Nanobody substitutions against a Rhodobacterales acylphosphatase

The target is an acylphosphatase from Rhodobacterales, a member of a family of small enzymes that hydrolyse acyl phosphates.

Target sequence: MLRPMAVRTIISGRVQGVGFRAFTRDAARSRDLRGWVRNRDDGTVEAHVEGPDREIESLLTELGRGPTFGSVSSVETEDVDDTGATGFEIRR

Starting nanobody: QVQLQESGGGLVQPGGSLRLSCAASGFTRRFAVMNWVRQAPGEGREWVSSIFWRSGRTYYADSVKGRFTIARDNVKNTLYLLMDSLKSDDTAVYYCARSSTWFSFDISNFDSWGQGTQVTVSS

The predicted pose of the binder on its target:
């Protein structure tokens, strides 16, 4: 049996300075997902998400639609190791 | 490198059934959205159906809802389209494709395409 895997997500578009990290945190917490979200220097948003695949898919779908004030042009994912996170936080 | 290859097309009478297959390789499927798209002669491409690979959640165009079923097999890495109650206006080349993003069934956002399989519905 494979170890539980998390997802690393890179979100591109008009996603910084529009409340996207708070949107992501709240959406993840409402799904009981764990991990973190941060802005990157290249203008993208990066998230690390742990939890059941069904809830991660729901989160990624909502992130792709984006918040009212932003726009998402792509959502890319990569399987990564689960770190045993206990909450979902915004990181610097 | 993503590779998609459709099969299972053919000639069928109205009211008939077909199962299309799409063999897939070369990409992670854990959080993929896979799609069927069709193109009738002289027409643009039309989105038909989508499936979220891991969860199995499905979506259908109104024109095929209740008649077509999208499915996937994780072990065989194969996407299916089960087509029932076929009509003459279902005649088209059918393509499988992978979405580049999670938020869209807009075919302009599909980044990997198969070569297509012909379905012809004729008496």
């Amino acid at each position: 049996m494979l170890r539980p895997m998390a997802v690393r997500t890179i979100i591109s578009g008009r996603v910084q300075g529009v409340g996207f990290r708070a949107f992501t945190r709240d959406a993840a917490r409402s799904r009981d997902l764990r991990g973190w979200v941060r802005n990157r220097d290249d203008g993208t948003v990066e998230a690390h998400v742990e939890g059941p695949d069904r809830e991660i898919e729901s989160l990624l779908t909502e992130l792709g639609r984006g918040p009212t004030f932003g726009s998402v042009s792509s959502v890319e994912t990569e399987d990564v190791d689960d770190t045993g996170a206990t909450g979902f936080e915004i990181r610097r | 490198q993503v590779q998609l290859q459709e099969s299972g097309g053919g000639l069928v009478q109205p009211g008939g059934s077909l199962r299309l297959s799409c063999a897939a390789s070369g990409f992670t499927r854990r959080f993929a959205v896979m799609n069927w798209v069709r193109q009738a002669p002289g027409e643009g491409r039309e989105w038909v159906s989508s499936i979220f690979w891991r969860s199995g959640r499905t979506y259908y165009a109104d024109s095929v809802k209740g008649r077509f079923t999208i499915a996937r097999d994780n072990v065989k890495n194969t996407l299916y389209l089960l087509m029932d109650s076929l009509k003459s206006d279902d005649t088209a080349v059918y393509y499988c494709a992978r979405s580049s993003t999670w938020f869209s069934f807009d075919i302009s956002n599909f980044d990997s395409w198969g070569q297509g399989t012909q379905v012809t519905v004729s008496s």

The site on the target comprises a helix face from Asp53 to Arg65, a strand from Val72 to Asp79, and Met5 to Val7 near the amino terminus. Both chains are numbered sequentially, without an antibody numbering scheme, and residues belong to the binder unless labelled as the target's. All structures and binding outcomes here come from computation, with nothing measured at the bench. Each round alters the working design, the best so far, beginning with the starting nanobody.

Round 1. Phe31 to Leu in CDR1, together with Phe103 to Glu in CDR3, gives lower predicted affinity. Neither the start nor this variant can be placed reliably on the target, so contacts cannot explain the result.

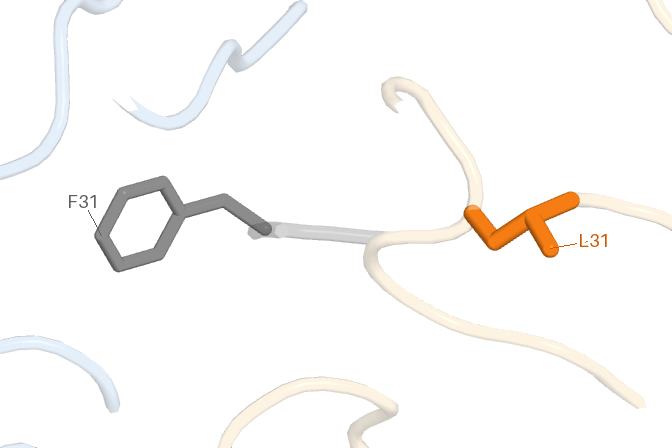
Phe31 to Leu, with the old binder laid onto the new pose; close-ups show old side chains in gray, new ones in orange and target residues in blue, though none is near enough to draw here. Here and below, any dashes link polar atoms that lie close in one sampled model; the text goes by what most predictions agree on, which may be fewer bonds.

Round 2. With Phe31 to Thr in CDR1 and Trp102 to Thr in CDR3, the nanobody is predicted to bind worse. Its placement is again uncertain. Removing two aromatic rings may cost hydrophobic surface, but their effects cannot be separated.

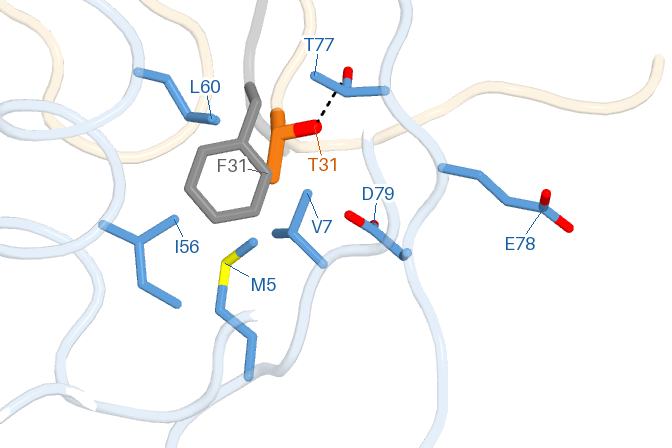
Phe31 to Thr, with target Met5, Val7, Ile56, Leu60 and Thr77 to Asp79.

Round 3. Ser100 to Ile in CDR3 leaves predicted affinity about the same. The isoleucine only grazes target Glu76 and Thr77, polar residues that probably offer it little. The start remains the working design.

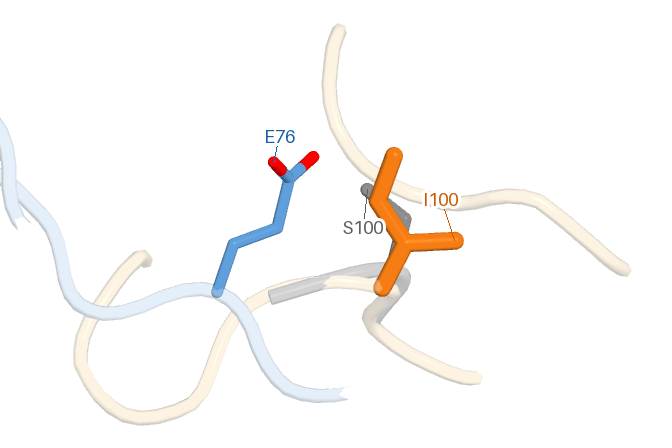
Ser100 to Ile near target Glu76, with the old binder laid onto the new pose.

Round 4. Thr101 to Glu in CDR3 lowers predicted affinity. An added negative charge may suit this acidic site poorly, though there is no dependable pose against which to check the idea.

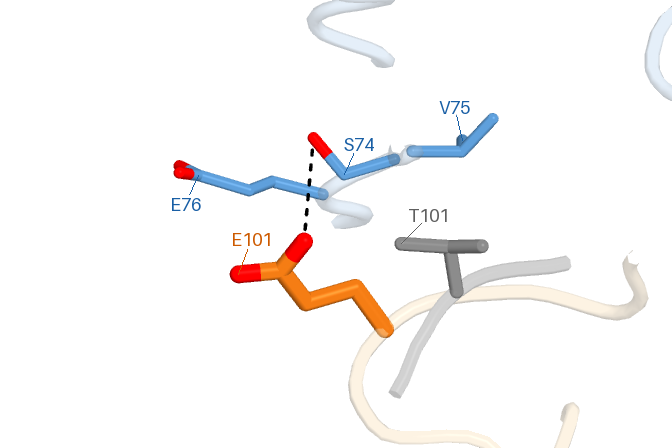
Thr101 to Glu near target Ser74, Val75 and Glu76, with the old binder laid onto the new pose.

Round 5. After Arg29 to Ser in CDR1, predicted affinity is far higher. The previously uncertain complex now has a defined pose, in which Ser29 hydrogen bonds to target Thr77 and Asp79 and rests against target Thr77 and Glu78. A small hydroxyl side chain probably lets the loop approach the strand more closely than arginine allows. This variant becomes the working design.

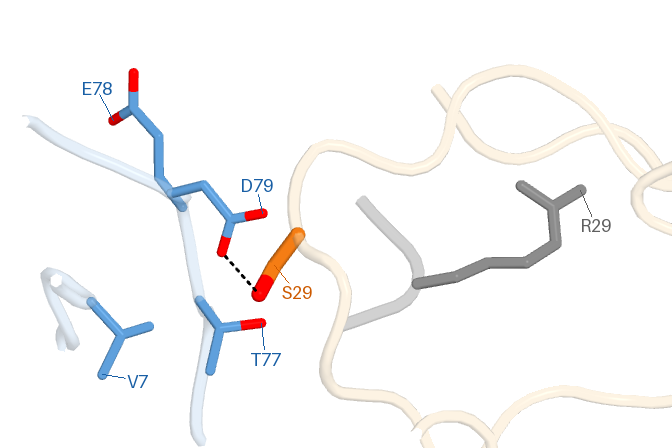
Arg29 to Ser near target Val7, Thr77, Glu78 and Asp79, with the old binder laid onto the new pose.

Round 6. The variant combining Phe31 to Leu with Arg54 to Leu in CDR2 is predicted to bind far worse. Leu31 keeps the ring's contacts with target Val7, Ile56 and Leu60 but no longer reaches target Asp53 or Glu57. Leu54 still touches target Asp53 but cannot form arginine's salt bridge to it, and Arg30 leaves target Met5. Lost packing and lost charge pairing may both contribute.

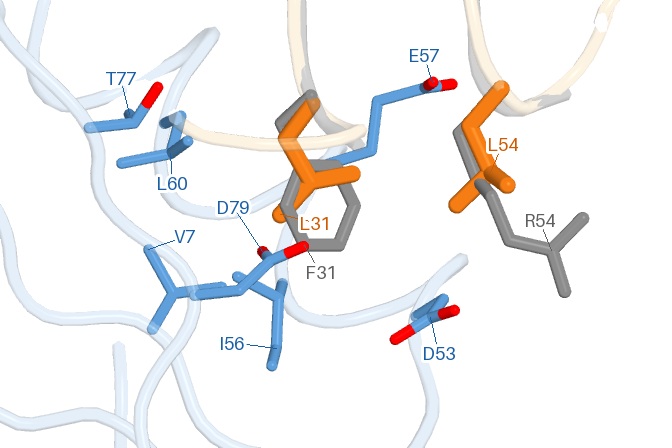
Phe31 to Leu and Arg54 to Leu, with target Val7, Asp53, Ile56, Glu57 and Leu60.

Round 7. Phe52 to Asn and Arg57 to Tyr, both in CDR2, give lower predicted affinity. Position 52 trades packing against target Glu57 for a hydrogen bond, while binder position 57 has no lasting contact in either form. Among other rearrangements, Arg54 moves its salt bridge from target Asp53 to target Glu57, Ser55 loses its hydrogen bond to that glutamate, and Trp102 leaves target Val75. The new contacts apparently do not make up for the old.

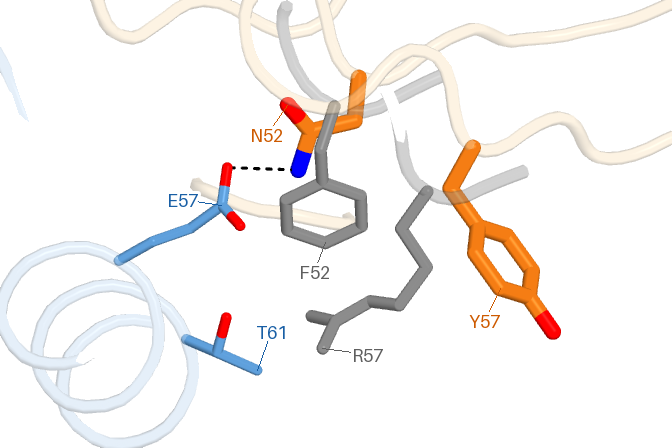
Phe52 to Asn and Arg57 to Tyr, with target Glu57 and Thr61.

Round 8. With Phe52 to Glu alone, the design is predicted to bind worse. A ring lying against target Glu57 becomes a nearby negative charge, which probably repels it. Trp102 also loses contact with target Val75.

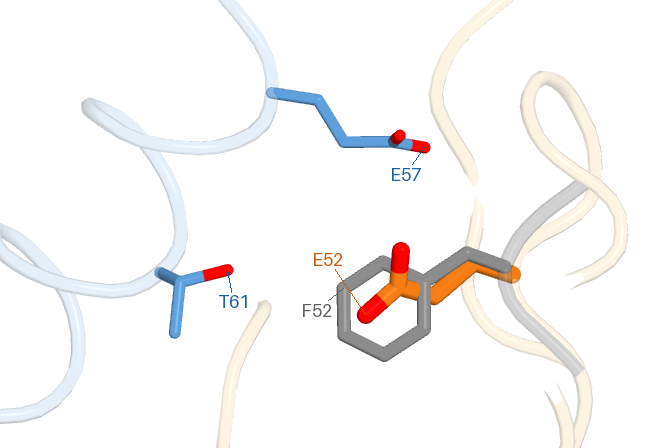
Phe52 to Glu, with target Glu57 and Thr61.

Round 9. Thr28 to Ile and Ser29 to Gly in CDR1 make predicted affinity far lower. Both original residues hydrogen bond to target Thr77 and Asp79, whereas neither replacement holds a stable contact. The backbone bonds from Arg30 to target Asp79 and from Phe31 to target Thr77 also disappear, although Arg30 gains a bond to target Ala6. The loop seems to lose its hold on the strand, and either substitution could be responsible.

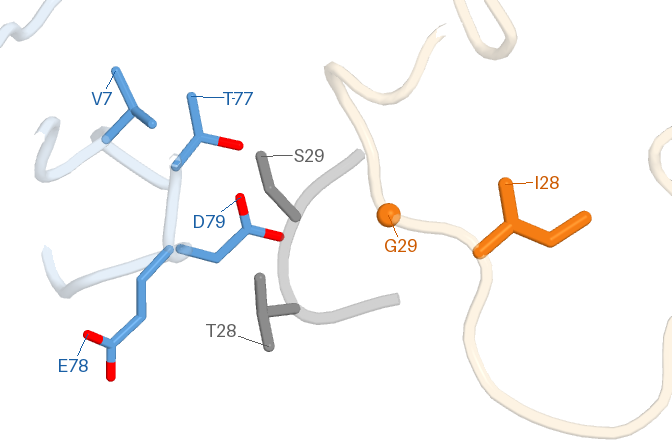
Thr28 to Ile and Ser29 to Gly, with target Val7, Thr77, Glu78 and Asp79.

Round 10. Phe103 to Asn in CDR3 yields higher predicted affinity. Neither side chain contacts the target consistently, so the benefit is probably indirect. Ser100 gains a hydrogen bond to the backbone of target Ser73 and packing against target Ser74. Meanwhile, Ser29 exchanges its hydrogen bond to target Asp79 for packing, and Phe31 loses its backbone bond to target Thr77. A smaller polar residue may help CDR3 settle along the strand. Asn103 joins Ser29 in the working design.

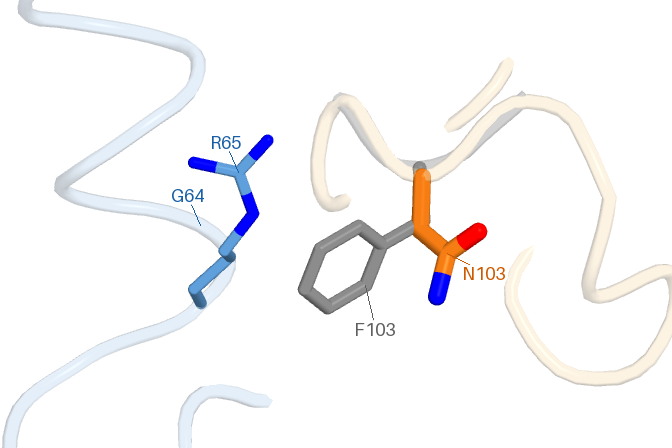
Phe103 to Asn, with target Gly64 and Arg65.

Round 11. Combining Thr101 to Ile with Trp102 to Leu in CDR3 gives a design predicted to bind far worse. Position 101 moves from target Val72 and Ser73 to target Leu60. Where tryptophan lies against target Leu60 and Val75, leucine only brushes target Thr61 and Gly64. The pose shifts, and Thr28 loses its hydrogen bonds to the strand, suggesting that the original pair helps orient the whole binder.

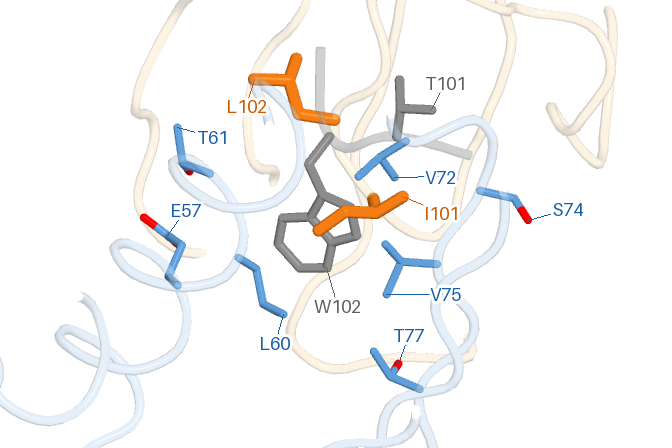
Thr101 to Ile and Trp102 to Leu, with target Leu60, Thr61, Val72 and Val75.

Round 12. With Arg57 to Asn in CDR2 and Ser100 to Lys in CDR3, the nanobody is predicted to bind better. Asn57 makes only glancing contact with target Glu57. Lys100 loses serine's bond to target Ser73 but retains packing against target Ser74 and backbone pairing with target Val75, while Trp102 gains contact with target Glu57. Lysine may suit the acidic surroundings, but it forms no salt bridge, and neither substitution can be credited alone. Both are carried forward.

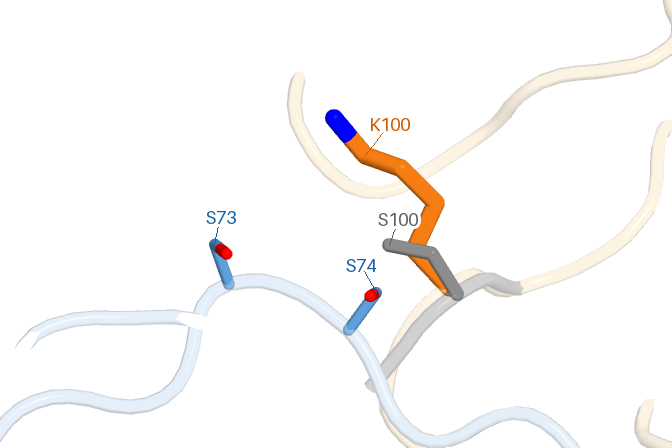
Ser100 to Lys, with target Ser73 and Ser74.

Round 13. Ser29 to Tyr in CDR1 makes predicted affinity far lower. Serine hydrogen bonds to target Thr77 and fits against target Thr77 to Asp79, whereas the tyrosine variant has no reliable placement. The ring is probably too large for this close approach.

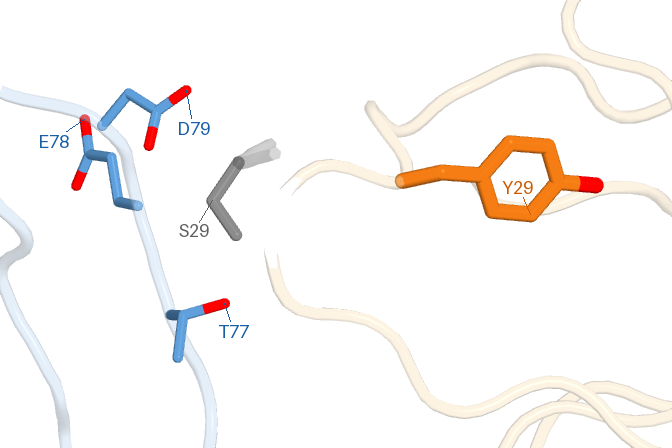
Ser29 to Tyr near target Thr77, Glu78 and Asp79, with the variant laid onto the earlier design's pose.

Round 14. Given Phe31 to Leu on its own, the design is predicted to bind far worse. Phenylalanine spans target Val7, Asp53, Ile56, Glu57 and Leu60, while leucine reaches only target Ile56. Ser29 also loses its packing against target Asp79. This isolates a substitution that is paired with others in rounds 1 and 6, and suggests that the patch needs the ring's breadth as well as its hydrophobicity.

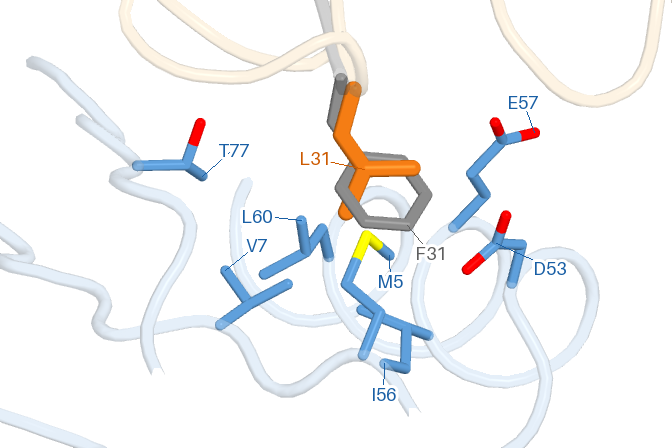
Phe31 to Leu, with target Val7, Asp53, Ile56, Glu57 and Leu60.

Round 15. For Arg98 to Tyr in CDR3, predicted affinity is far lower. Arginine forms a salt bridge with target Glu76, while neutral tyrosine finds no steady partner, and Thr101 comes away from target Val72. The positive charge may matter especially because the binder's Asp111 also lies near target Glu76.

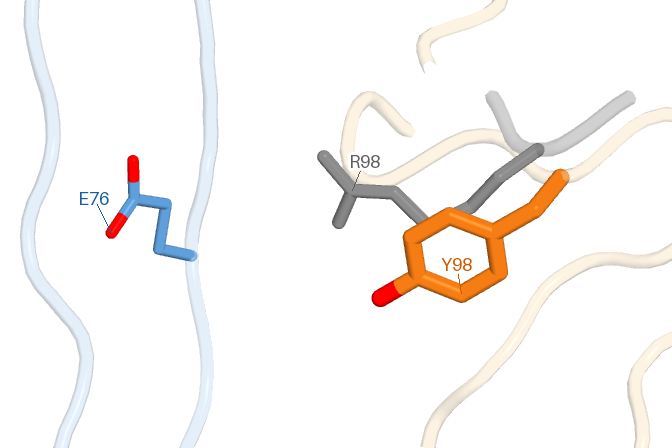
Arg98 to Tyr, with target Glu76.

Round 16. Asn103 to Asp in CDR3 leaves predicted affinity essentially unchanged. In the current working design, Asn103 rests against target Gly64. Aspartate keeps that contact and adds target Arg65, without a salt bridge, while Trp102 loses contact with target Glu57. These changes may offset each other, and Asn103 stays.

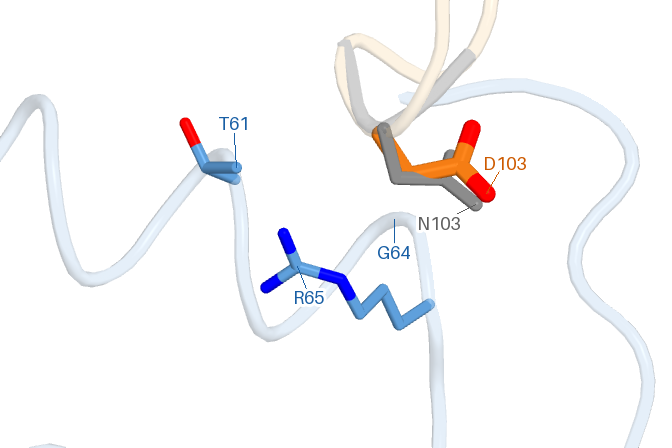
Asn103 to Asp, with target Thr61, Gly64 and Arg65.

Round 17. The Ser29 to Lys variant is predicted to bind far worse. Serine's close fit against target Thr77 to Asp79 gives way to an uncertain pose. Although this stretch is acidic, lysine fares poorly, as do arginine and tyrosine, which suggests that size outweighs charge here.

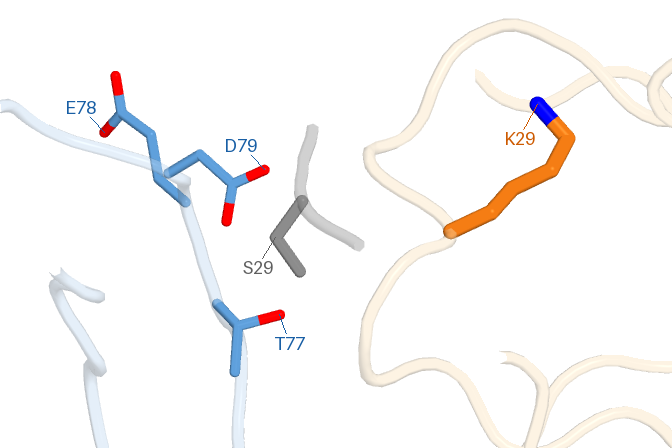
Ser29 to Lys near target Thr77, Glu78 and Asp79, with the variant laid onto the earlier design's pose.

The best design is that of round 12, carrying Arg29 to Ser, Arg57 to Asn, Ser100 to Lys and Phe103 to Asn. It is predicted to bind far better than the start, and its interface is modelled with confidence.

Final sequence: QVQLQESGGGLVQPGGSLRLSCAASGFTSRFAVMNWVRQAPGEGREWVSSIFWRSGNTYYADSVKGRFTIARDNVKNTLYLLMDSLKSDDTAVYYCARSKTWNSFDISNFDSWGQGTQVTVSS

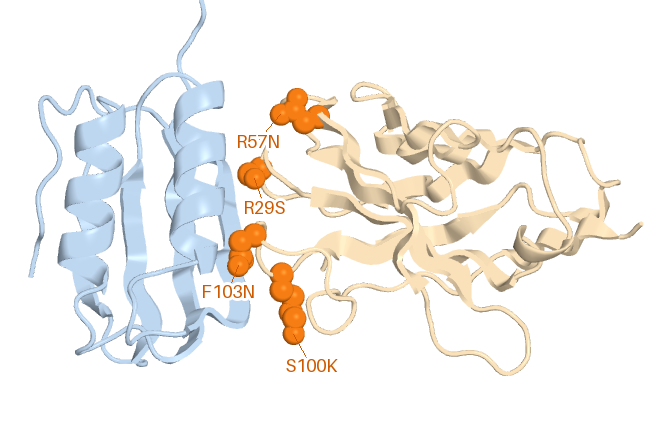
The whole final complex, with the target in pale blue, the binder in pale orange and side chains that differ from the start as orange spheres.

Against this target, the predictions favor a CDR1 that lies close along target Thr77 to Asp79, with hydrogen bonding from Thr28 and a small polar Ser29. They favor broad aromatic side chains against the helix: Phe31 most clearly, with support for Phe52 and for Trp102 alongside Thr101. Arginines supply the modelled salt bridges, Arg30 to target Asp53 and Asp79, Arg54 to target Asp53, and Arg98 to target Glu76, although only Arg98 is tested alone. In CDR3, the preferred design pairs the backbone of Lys100 with target Val75, and position 103 accepts a small polar Asn or Asp. The predictions argue against bulk at 29, leucine at 31, negative charge at 52 or 101, replacing Thr101 and Trp102 together with aliphatic residues, and giving up the arginine at 98.